# Binder designs against a bacterial DUF2480 family protein

Target sequence: METIHLDDFLVDGAIREKNFRQKISEIDWKQYQNKRVLIRGCSEAIVPTWAYLMITSNLAIYVSRIYFGELKSAVKIFTNNSI

Starting minibinder: SNWLALFLKSGEGEAVAFQIKDDLLEVRDATLKKDKDGNRIATLSDKVEALPEKEALAKIKEVFEKSDGKPQDKDAGYEALKKLKGIIIVILLN

Predicted starting complex, target first:
């Protein structure tokens, strides 16, 4: 299972729209084709709904499943029924 | 069906379902609950509000701010929803 750490998107302890968009644009999302992806949330920062939606929208057209949380207690948030 | 739910603030409760269809944002009231096995189930209202871009941006701002309790970037939300054309997005309100 592949993992995306939202902590990697923090700038000065926060999710900032300009920097988040830049990091999103740098990812080759095709690497996740038919993969199961775990999104690990931020430890201290609040992740805004638009940011979650932006990252999941890029994943959803490639992945088989998206999970959120910790590896051992992950919650499934998306299943691609087309794959 | 394919759908994406954002449950990060709470696991159950009142929600809003968004779907982009024919360049309109379809909005439905929803309720998010867990079944006996812990699966999350969204129940969508039969009433649909179909919004063109200007009204859609205002609705996205309203819903995301209710979900987060903070001001939102409505343009970023709308752009993301357009990428998910044909998928129902369920956003839990708190």
């Amino acid at each position: 299972m592949e993992t995306i750490h939202l902590d990697d998107f923090l700038v000065d302890g926060a999710i900032r729209e300009k920097n988040f968009r830049q990091k999103i644009s740098e990812i080759d999302w095709k690497q996740y084709q038919n993969k199961r992806v775990l999104i690990r949330g931020c430890s201290e920062a609040i992740v805004p709904t638009w940011a979650y939606l932006m990252i999941t929208s890029n994943l959803a057209i490639y992945v088989s499943r998206i999970y959120f949380g910790e590896l051992k207690s992950a919650v499934k948030i998306f299943t691609n029924n087309s794959i | 069906s394919n759908w994406l739910a954002l449950f990060l603030k709470s696991g159950e409760g009142e929600a809003v379902a968004f779907q982009i269809k024919d360049d309109l944002l379809e909005v439905r009231d929803a309720t998010l609950k867990k079944d006996k096995d812990g699966n999350r189930i969204a129940t969508l209202s039969d009433k649909v509000e179909a919004l063109p871009e200007k009204e859609a941006l205002a609705k996205i701002k309203e819903v995301f701010e209710k979900s987060d309790g903070k001001p939102q970037d409505k343009d970023a939300g709308y752009e993301a929803l357009k990428k998910l054309k044909g998928i129902i997005i369920v956003i839990l309100l708190n």

All structures and binding changes described here are predictions of a computational model, not experimental observations.

## The first strand and first helix

The first design carries the binder edit Leu4Tyr and is expected to be a far weaker binder than the start, which remains the reference. Leu4, on the binder's first strand, rests against target Thr56, Ile77 and Phe78. With tyrosine there, the model finds no reliable placement for the binder, perhaps because the larger ring does not fit.

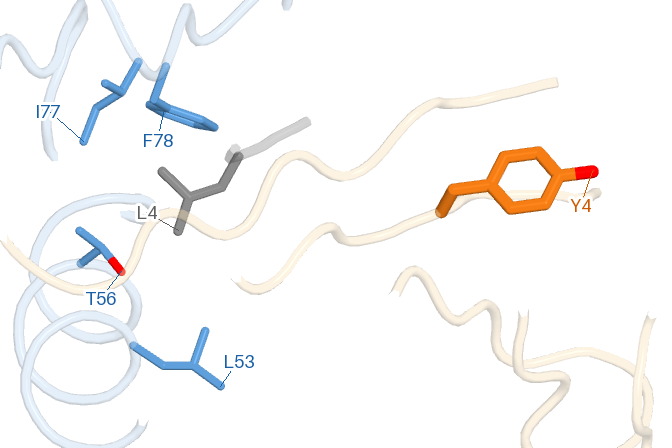
Leu4Tyr overlaid on the reference pose near target Leu53, Thr56, Ile77 and Phe78, with the old side chain gray, the new one orange and target residues blue. Throughout, dashed lines are the polar contacts of just the one model drawn; only those that persist from model to model count as bonds in the text.

With Ala5Tyr, predicted binding is greatly improved, and this design becomes the reference. Binder Ala5 meets target Ile77 through a hydrogen bond between their backbones. Tyrosine keeps that bond and also lies against Ile77, which probably reinforces the strand pairing by burying nonpolar surface. Binder Phe7 and Lys70 gain contacts with target Val75 and Ile46, respectively.

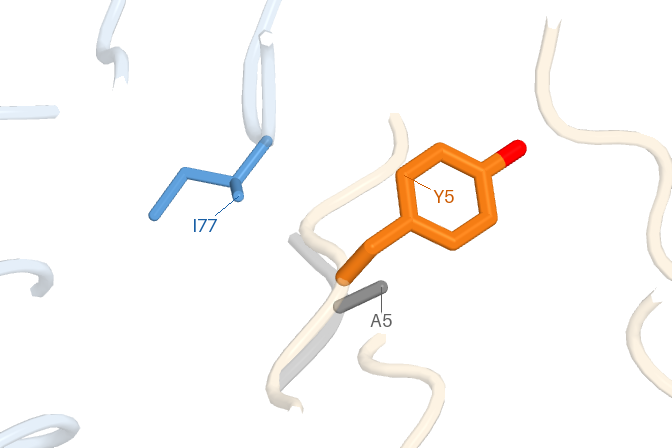
Ala5Tyr beside target Ile77.

Asp68Thr comes out far behind in the prediction. On the binder's first helix, Asp68 touches target Pro48 and hydrogen bonds to both the backbone and side chain of Thr49. Threonine makes no stable contact, and binder Phe64, Gln72 and Asp73 lose their contacts with target Trp50. The carboxylate appears to anchor this region in a way a hydroxyl cannot.

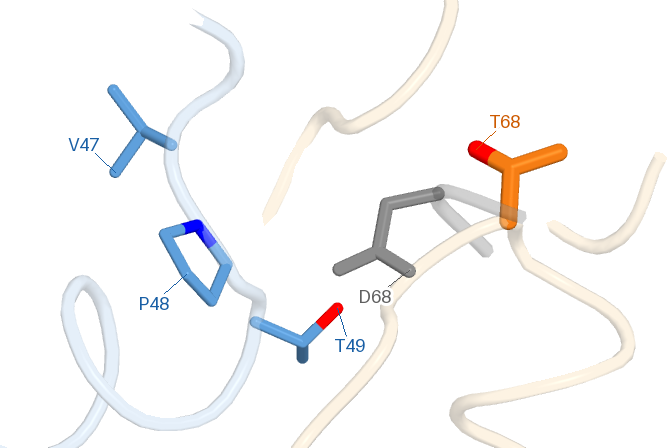
Asp68Thr with target Val47, Pro48 and Thr49.

Tyr5Phe leaves predicted binding essentially unchanged, so the reference keeps Tyr5. Phenylalanine preserves both the backbone bond and the packing with target Ile77, suggesting that the ring matters here and the hydroxyl adds little.

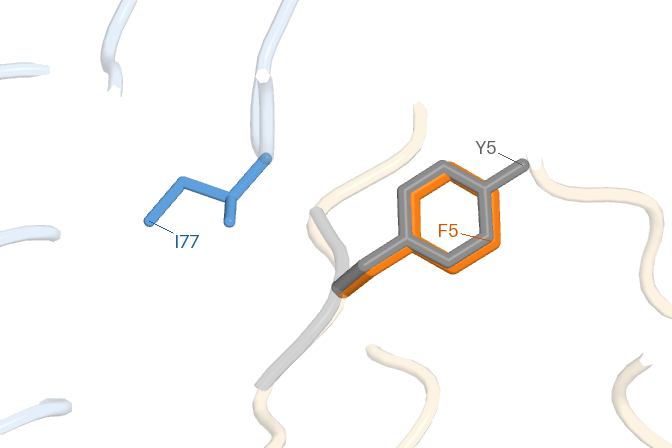
Tyr5Phe beside target Ile77.

Leu4Tyr, now made with Tyr5 in place, is again strongly disfavored by the calculation. Replacing the leucine that meets target Thr56, Ile77 and Phe78 leaves the binder's position uncertain, despite the added packing next door.

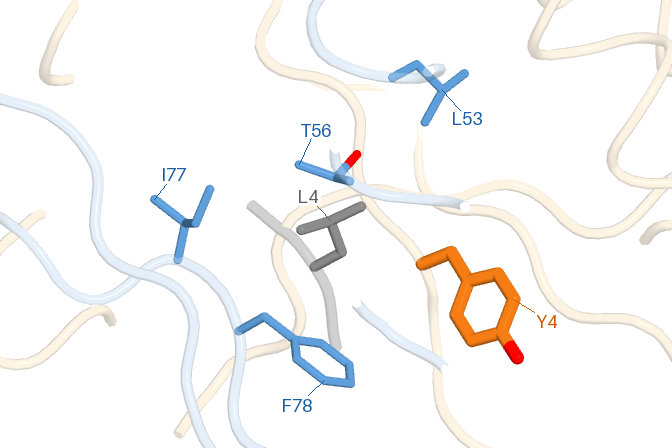
Leu4Tyr overlaid on the Tyr5 reference pose, with target Leu53, Thr56, Ile77 and Phe78.

## The loops, second helix and strand pairing

The Gln72Phe design is inferior to the reference by the score. Gln72, in a binder loop, hydrogen bonds to the backbone of target Trp50. Phenylalanine leans against Trp50 but cannot form that bond, and binder Lys70 and Asp73 lose touch with target Ile46 and Trp50, respectively. The ring contact seems not to repay these losses.

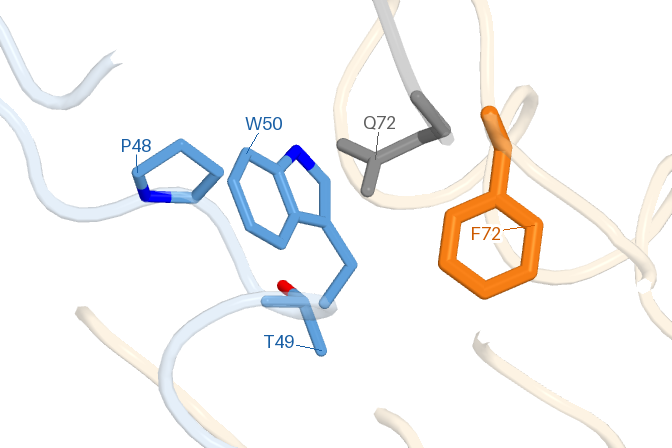
Gln72Phe with target Pro48, Thr49 and Trp50.

Leu8Glu comes out about level in the prediction and is not carried forward. The binder's loop leucine contacts target Tyr52, whereas glutamate only grazes target Val47. The leucine's packing therefore seems to contribute little.

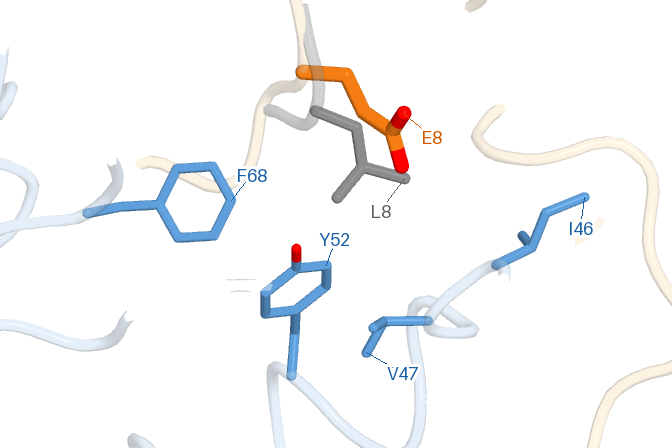
Leu8Glu among target Ile46, Val47, Tyr52 and Phe68.

Leu81Lys sharply reduces predicted binding. Leu81, on the binder's second helix, sits against Leu53 of a target helix, and the lysine design yields no dependable model of the complex. A likely reason is the cost of burying a charge against a nonpolar side chain.

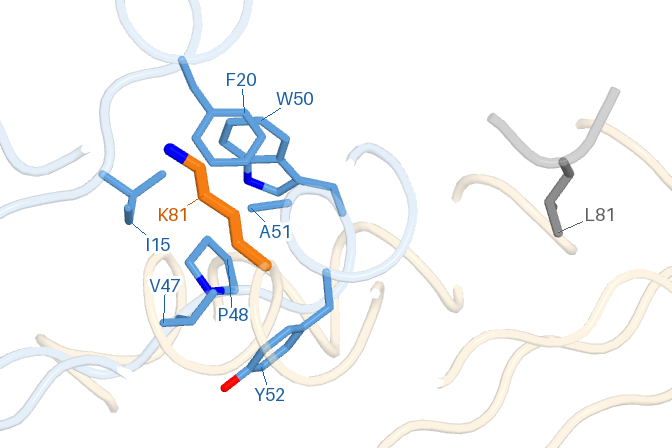
Leu81Lys overlaid on the reference pose, with target residues including Trp50, Ala51 and Tyr52.

The Leu4Val design is expected to be a much weaker binder. Leucine spans target Thr56, Ile77 and Phe78, but the shorter valine reaches only Phe78, probably leaving a gap. Binder Asp68 and Ala80 gain packing with target Thr49 and Met54, respectively, while binder Lys70 loses target Ile46.

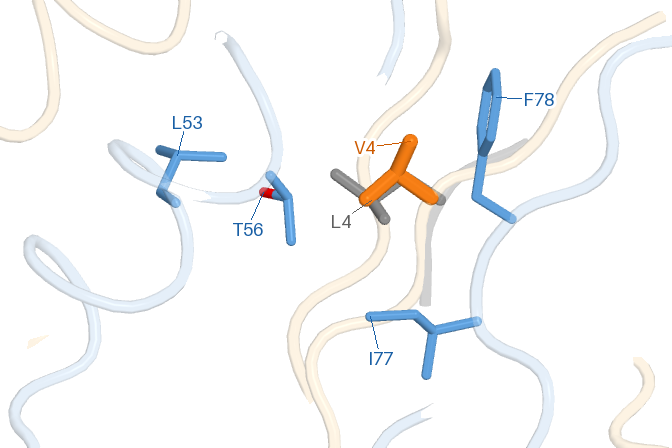
Leu4Val with target Leu53, Thr56, Ile77 and Phe78.

Phe7Tyr is neither favored nor disfavored by the calculation, and the reference retains Phe7. Either ring at this binder loop position covers target Val75 and Ile77, and the hydroxyl finds no new partner on the target.

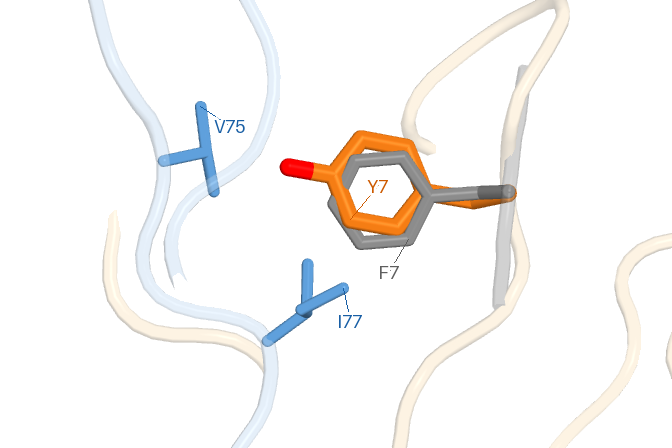
Phe7Tyr beside target Val75 and Ile77.

With Asn2Tyr, predicted binding is reduced. Near the binder's N-terminus, Asn2 contacts target Phe78 and Asn80 and hydrogen bonds to Asn80, Ser82 and the backbone of Asn81. Tyrosine merely rests against Asn81, and binder Leu4 loses target Phe78. A small amide that both donates and accepts hydrogen bonds seems better suited to this polar target loop.

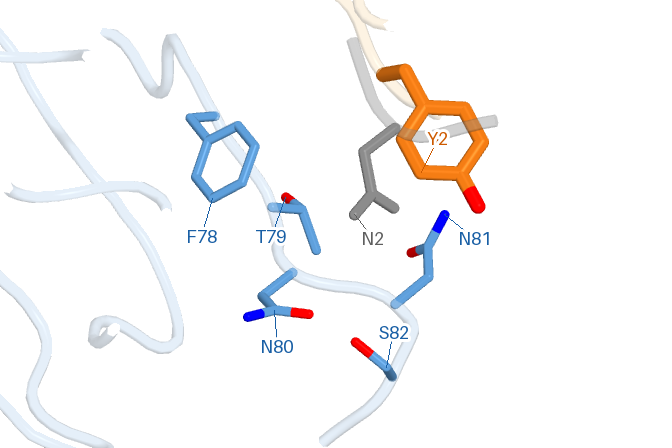
Asn2Tyr with the target stretch from Phe78 to Ser82.

Glu79Trp falls far behind in the prediction. Glu79, on the binder's second helix, forms a salt bridge with target Arg21. The tryptophan design cannot be placed with confidence, which could reflect the lost charge pair, the added bulk or both.

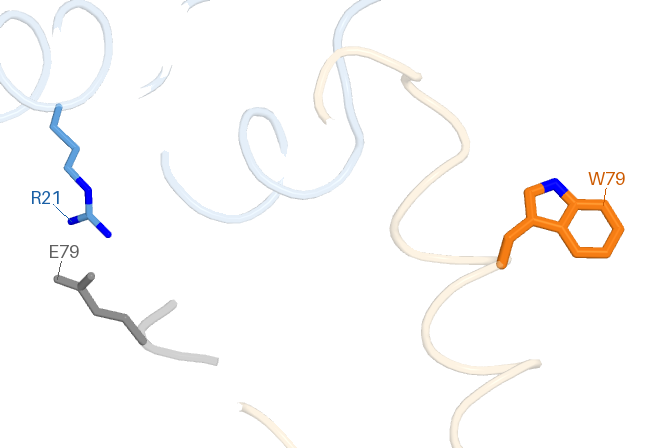
Glu79Trp overlaid on the reference pose beside target Arg21.

## Around the target's central helix

The Leu6Arg design is far superior by the score and becomes the reference, carrying Tyr5 with it. Leu6, on the binder's first strand, touches target Leu53. Arginine instead lies along target Thr49 and Tyr52 and hydrogen bonds to Thr49 and the backbone of Val47. Its long stem and polar tip plausibly suit this mixed surface at the start of the helix. The backbone of binder Tyr5 also gains a bond to target Tyr52, and binder Asp68 gains packing with target Thr49. Binder Leu8 and Lys70 give up their packing with target Tyr52 and Ile46, respectively.

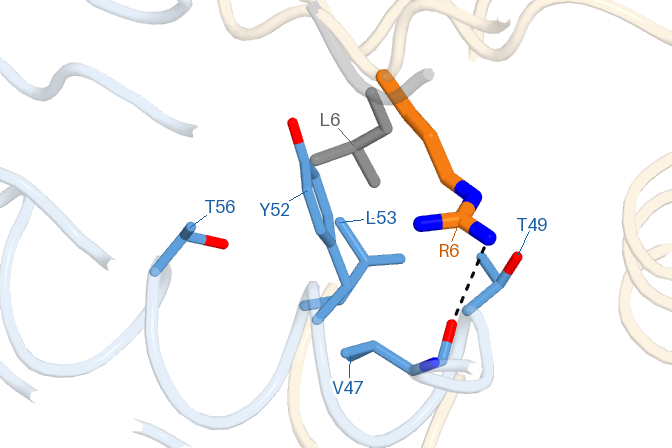
Leu6Arg with target Val47, Thr49, Tyr52, Leu53 and Thr56.

Ala80Asp is heavily disfavored by the calculation. Ala80, on the binder's second helix, contacts target Leu53. Aspartate keeps that contact, adds target Met54 and Ser57, and hydrogen bonds to Ser57. However, binder Tyr5 and Arg6 lose their respective bonds to target Tyr52 and Val47, and binder Asn2 loses packing with target Asn80. A larger, charged group here may shift the binder, trading distant contacts for local ones.

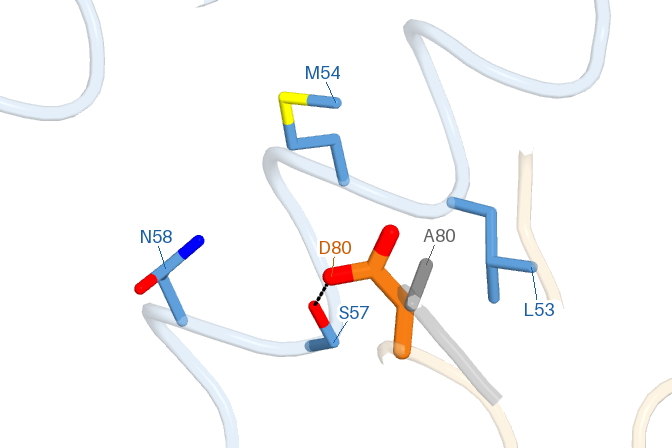
Ala80Asp with target Leu53, Met54, Ser57 and Asn58.

Predicted binding drops steeply with Lys70Ile. In this reference, the binder's loop lysine only brushes target Ile46. Isoleucine settles against it, and binder Phe7 picks up target Phe68. Yet binder Asp68 loses packing with target Pro48 and Thr49, and binder Tyr5 loses its bond to target Tyr52. The new nonpolar contact may displace more valuable ones.

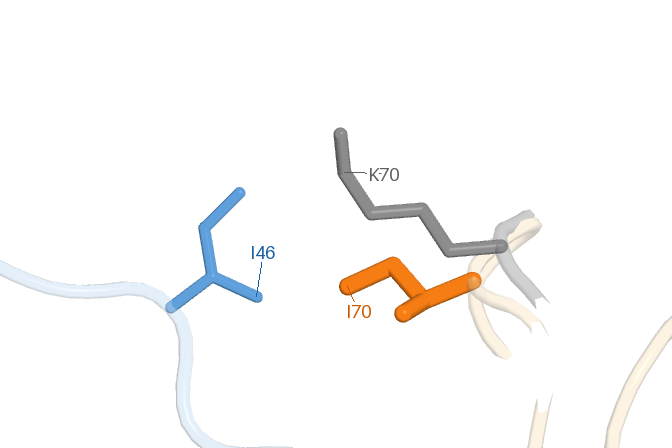
Lys70Ile beside target Ile46.

The Glu79Lys design is expected to be a far weaker binder. Lysine puts a positive charge where glutamate pairs with target Arg21, and no trustworthy arrangement of the complex emerges. Together with Glu79Trp, this points to the salt bridge as the important feature.

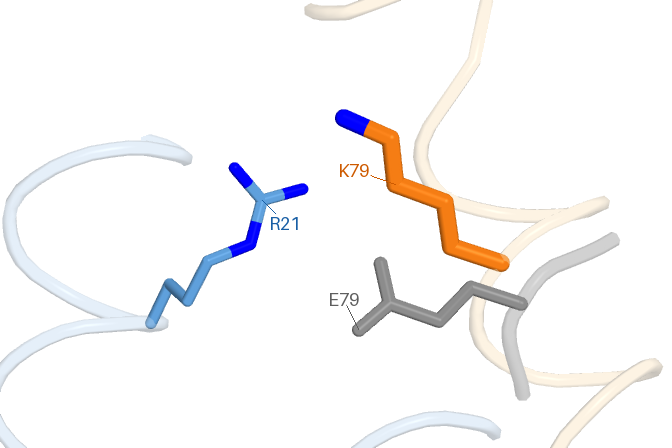
Glu79Lys beside target Arg21.

Leu84His is greatly inferior by the score. Leu84, on the binder's second helix, lies against target Ser57, and with histidine the model cannot settle where the binder sits. The flat, more polar ring may fit poorly, though that contact alone does not explain so large an effect.

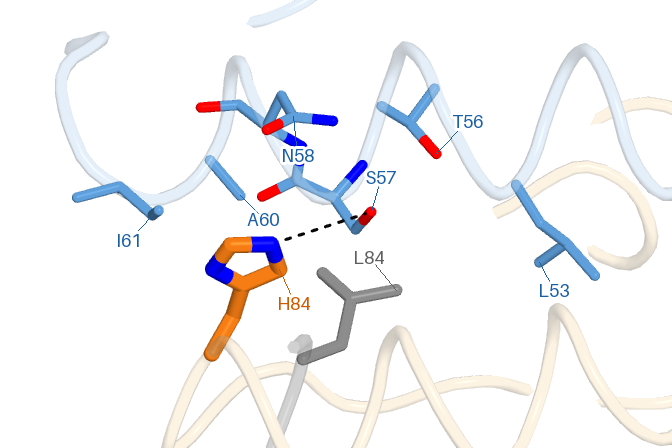
Leu84His with target Leu53, Thr56, Ser57, Asn58, Ala60 and Ile61.

Leu4Trp comes out far behind in the prediction. Tryptophan keeps leucine's contacts with target Thr56 and Phe78 but misses Ile77. Binder Tyr5 loses its hydrogen bonds to target Ile77 and Tyr52, and binder Asn2 its packing with target Asn80, although binder Leu8 regains Tyr52. The bulky ring probably pries the paired strands apart. Taken with tyrosine and valine, it suggests a site closely matched to leucine's size and shape.

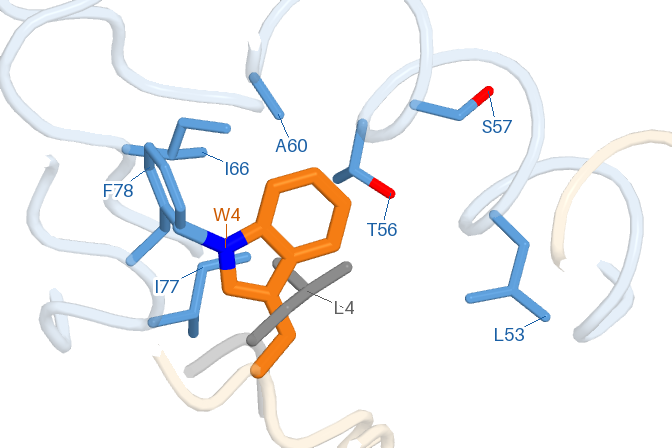
Leu4Trp with target residues including Thr56, Ile77 and Phe78.

With Lys83Gln, predicted binding is greatly reduced. Lys83, on the binder's second helix, runs along target Ser57 and hydrogen bonds to Asn58, whereas the shorter glutamine bonds only to Ser57. Binder Asn2 and Phe7 lose packing with target Asn80 and Ile77, respectively, and binder Gln72 loses its bond to target Trp50. Lysine's reach may help keep the whole binder aligned.

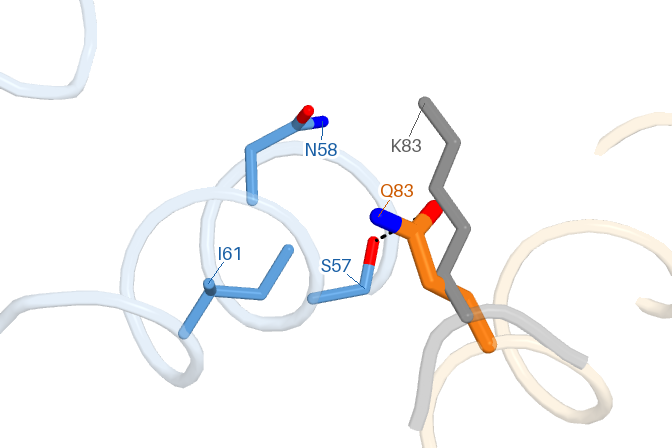
Lys83Gln with target Ser57, Asn58 and Ile61.

## The whole interface

The best design is Ala5Tyr/Leu6Arg. Its interface is modelled with confidence, and it is expected to be a far stronger binder than the start.

Final sequence: SNWLYRFLKSGEGEAVAFQIKDDLLEVRDATLKKDKDGNRIATLSDKVEALPEKEALAKIKEVFEKSDGKPQDKDAGYEALKKLKGIIIVILLN

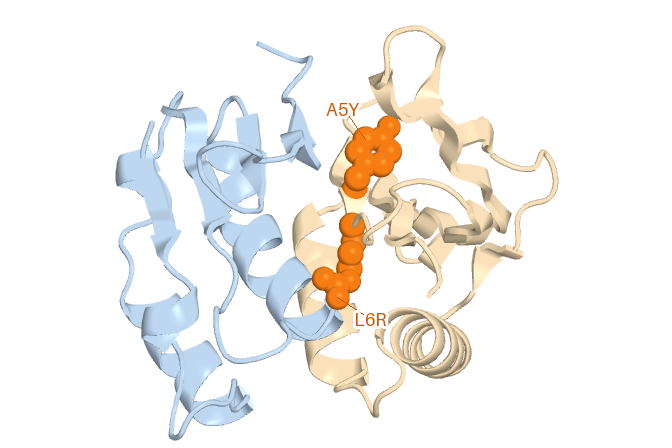
The final complex, with the target pale blue, the binder pale orange and the Ala5Tyr/Leu6Arg side chains as orange spheres.

Along the target's strand, the predictions favor backbone pairing with Ile77, supported by leucine at binder position 4 and an aromatic ring at position 5. Phenylalanine and tyrosine serve about equally at positions 5 and 7, and position 8 tolerates glutamate. Asparagine is preferred to tyrosine at position 2, facing the target's polar loop.

Near the start of the target's central helix, they favor hydrogen bonding side chains: binder Arg6 to target Val47 and Thr49, binder Asp68 to Thr49, and binder Gln72 to the backbone of target Trp50. Farther along, they favor a small Ala80 and nonpolar Leu81 and Leu84 on the binder, facing target Leu53 and Ser57. Flanking these, binder Lys83 reaches target Asn58 and an acidic Glu79 pairs with target Arg21. Binder Phe64 and Ala76 also cover target Trp50, but no edit tests them.

The predictions argue against a bulkier or shorter side chain at binder position 4, charged or polar replacements at 80, 81 and 84, and loss of the acid at 68 or 79. They also disfavor edits such as Lys70Ile and Gln72Phe, which add local packing while established hydrogen bonds are lost.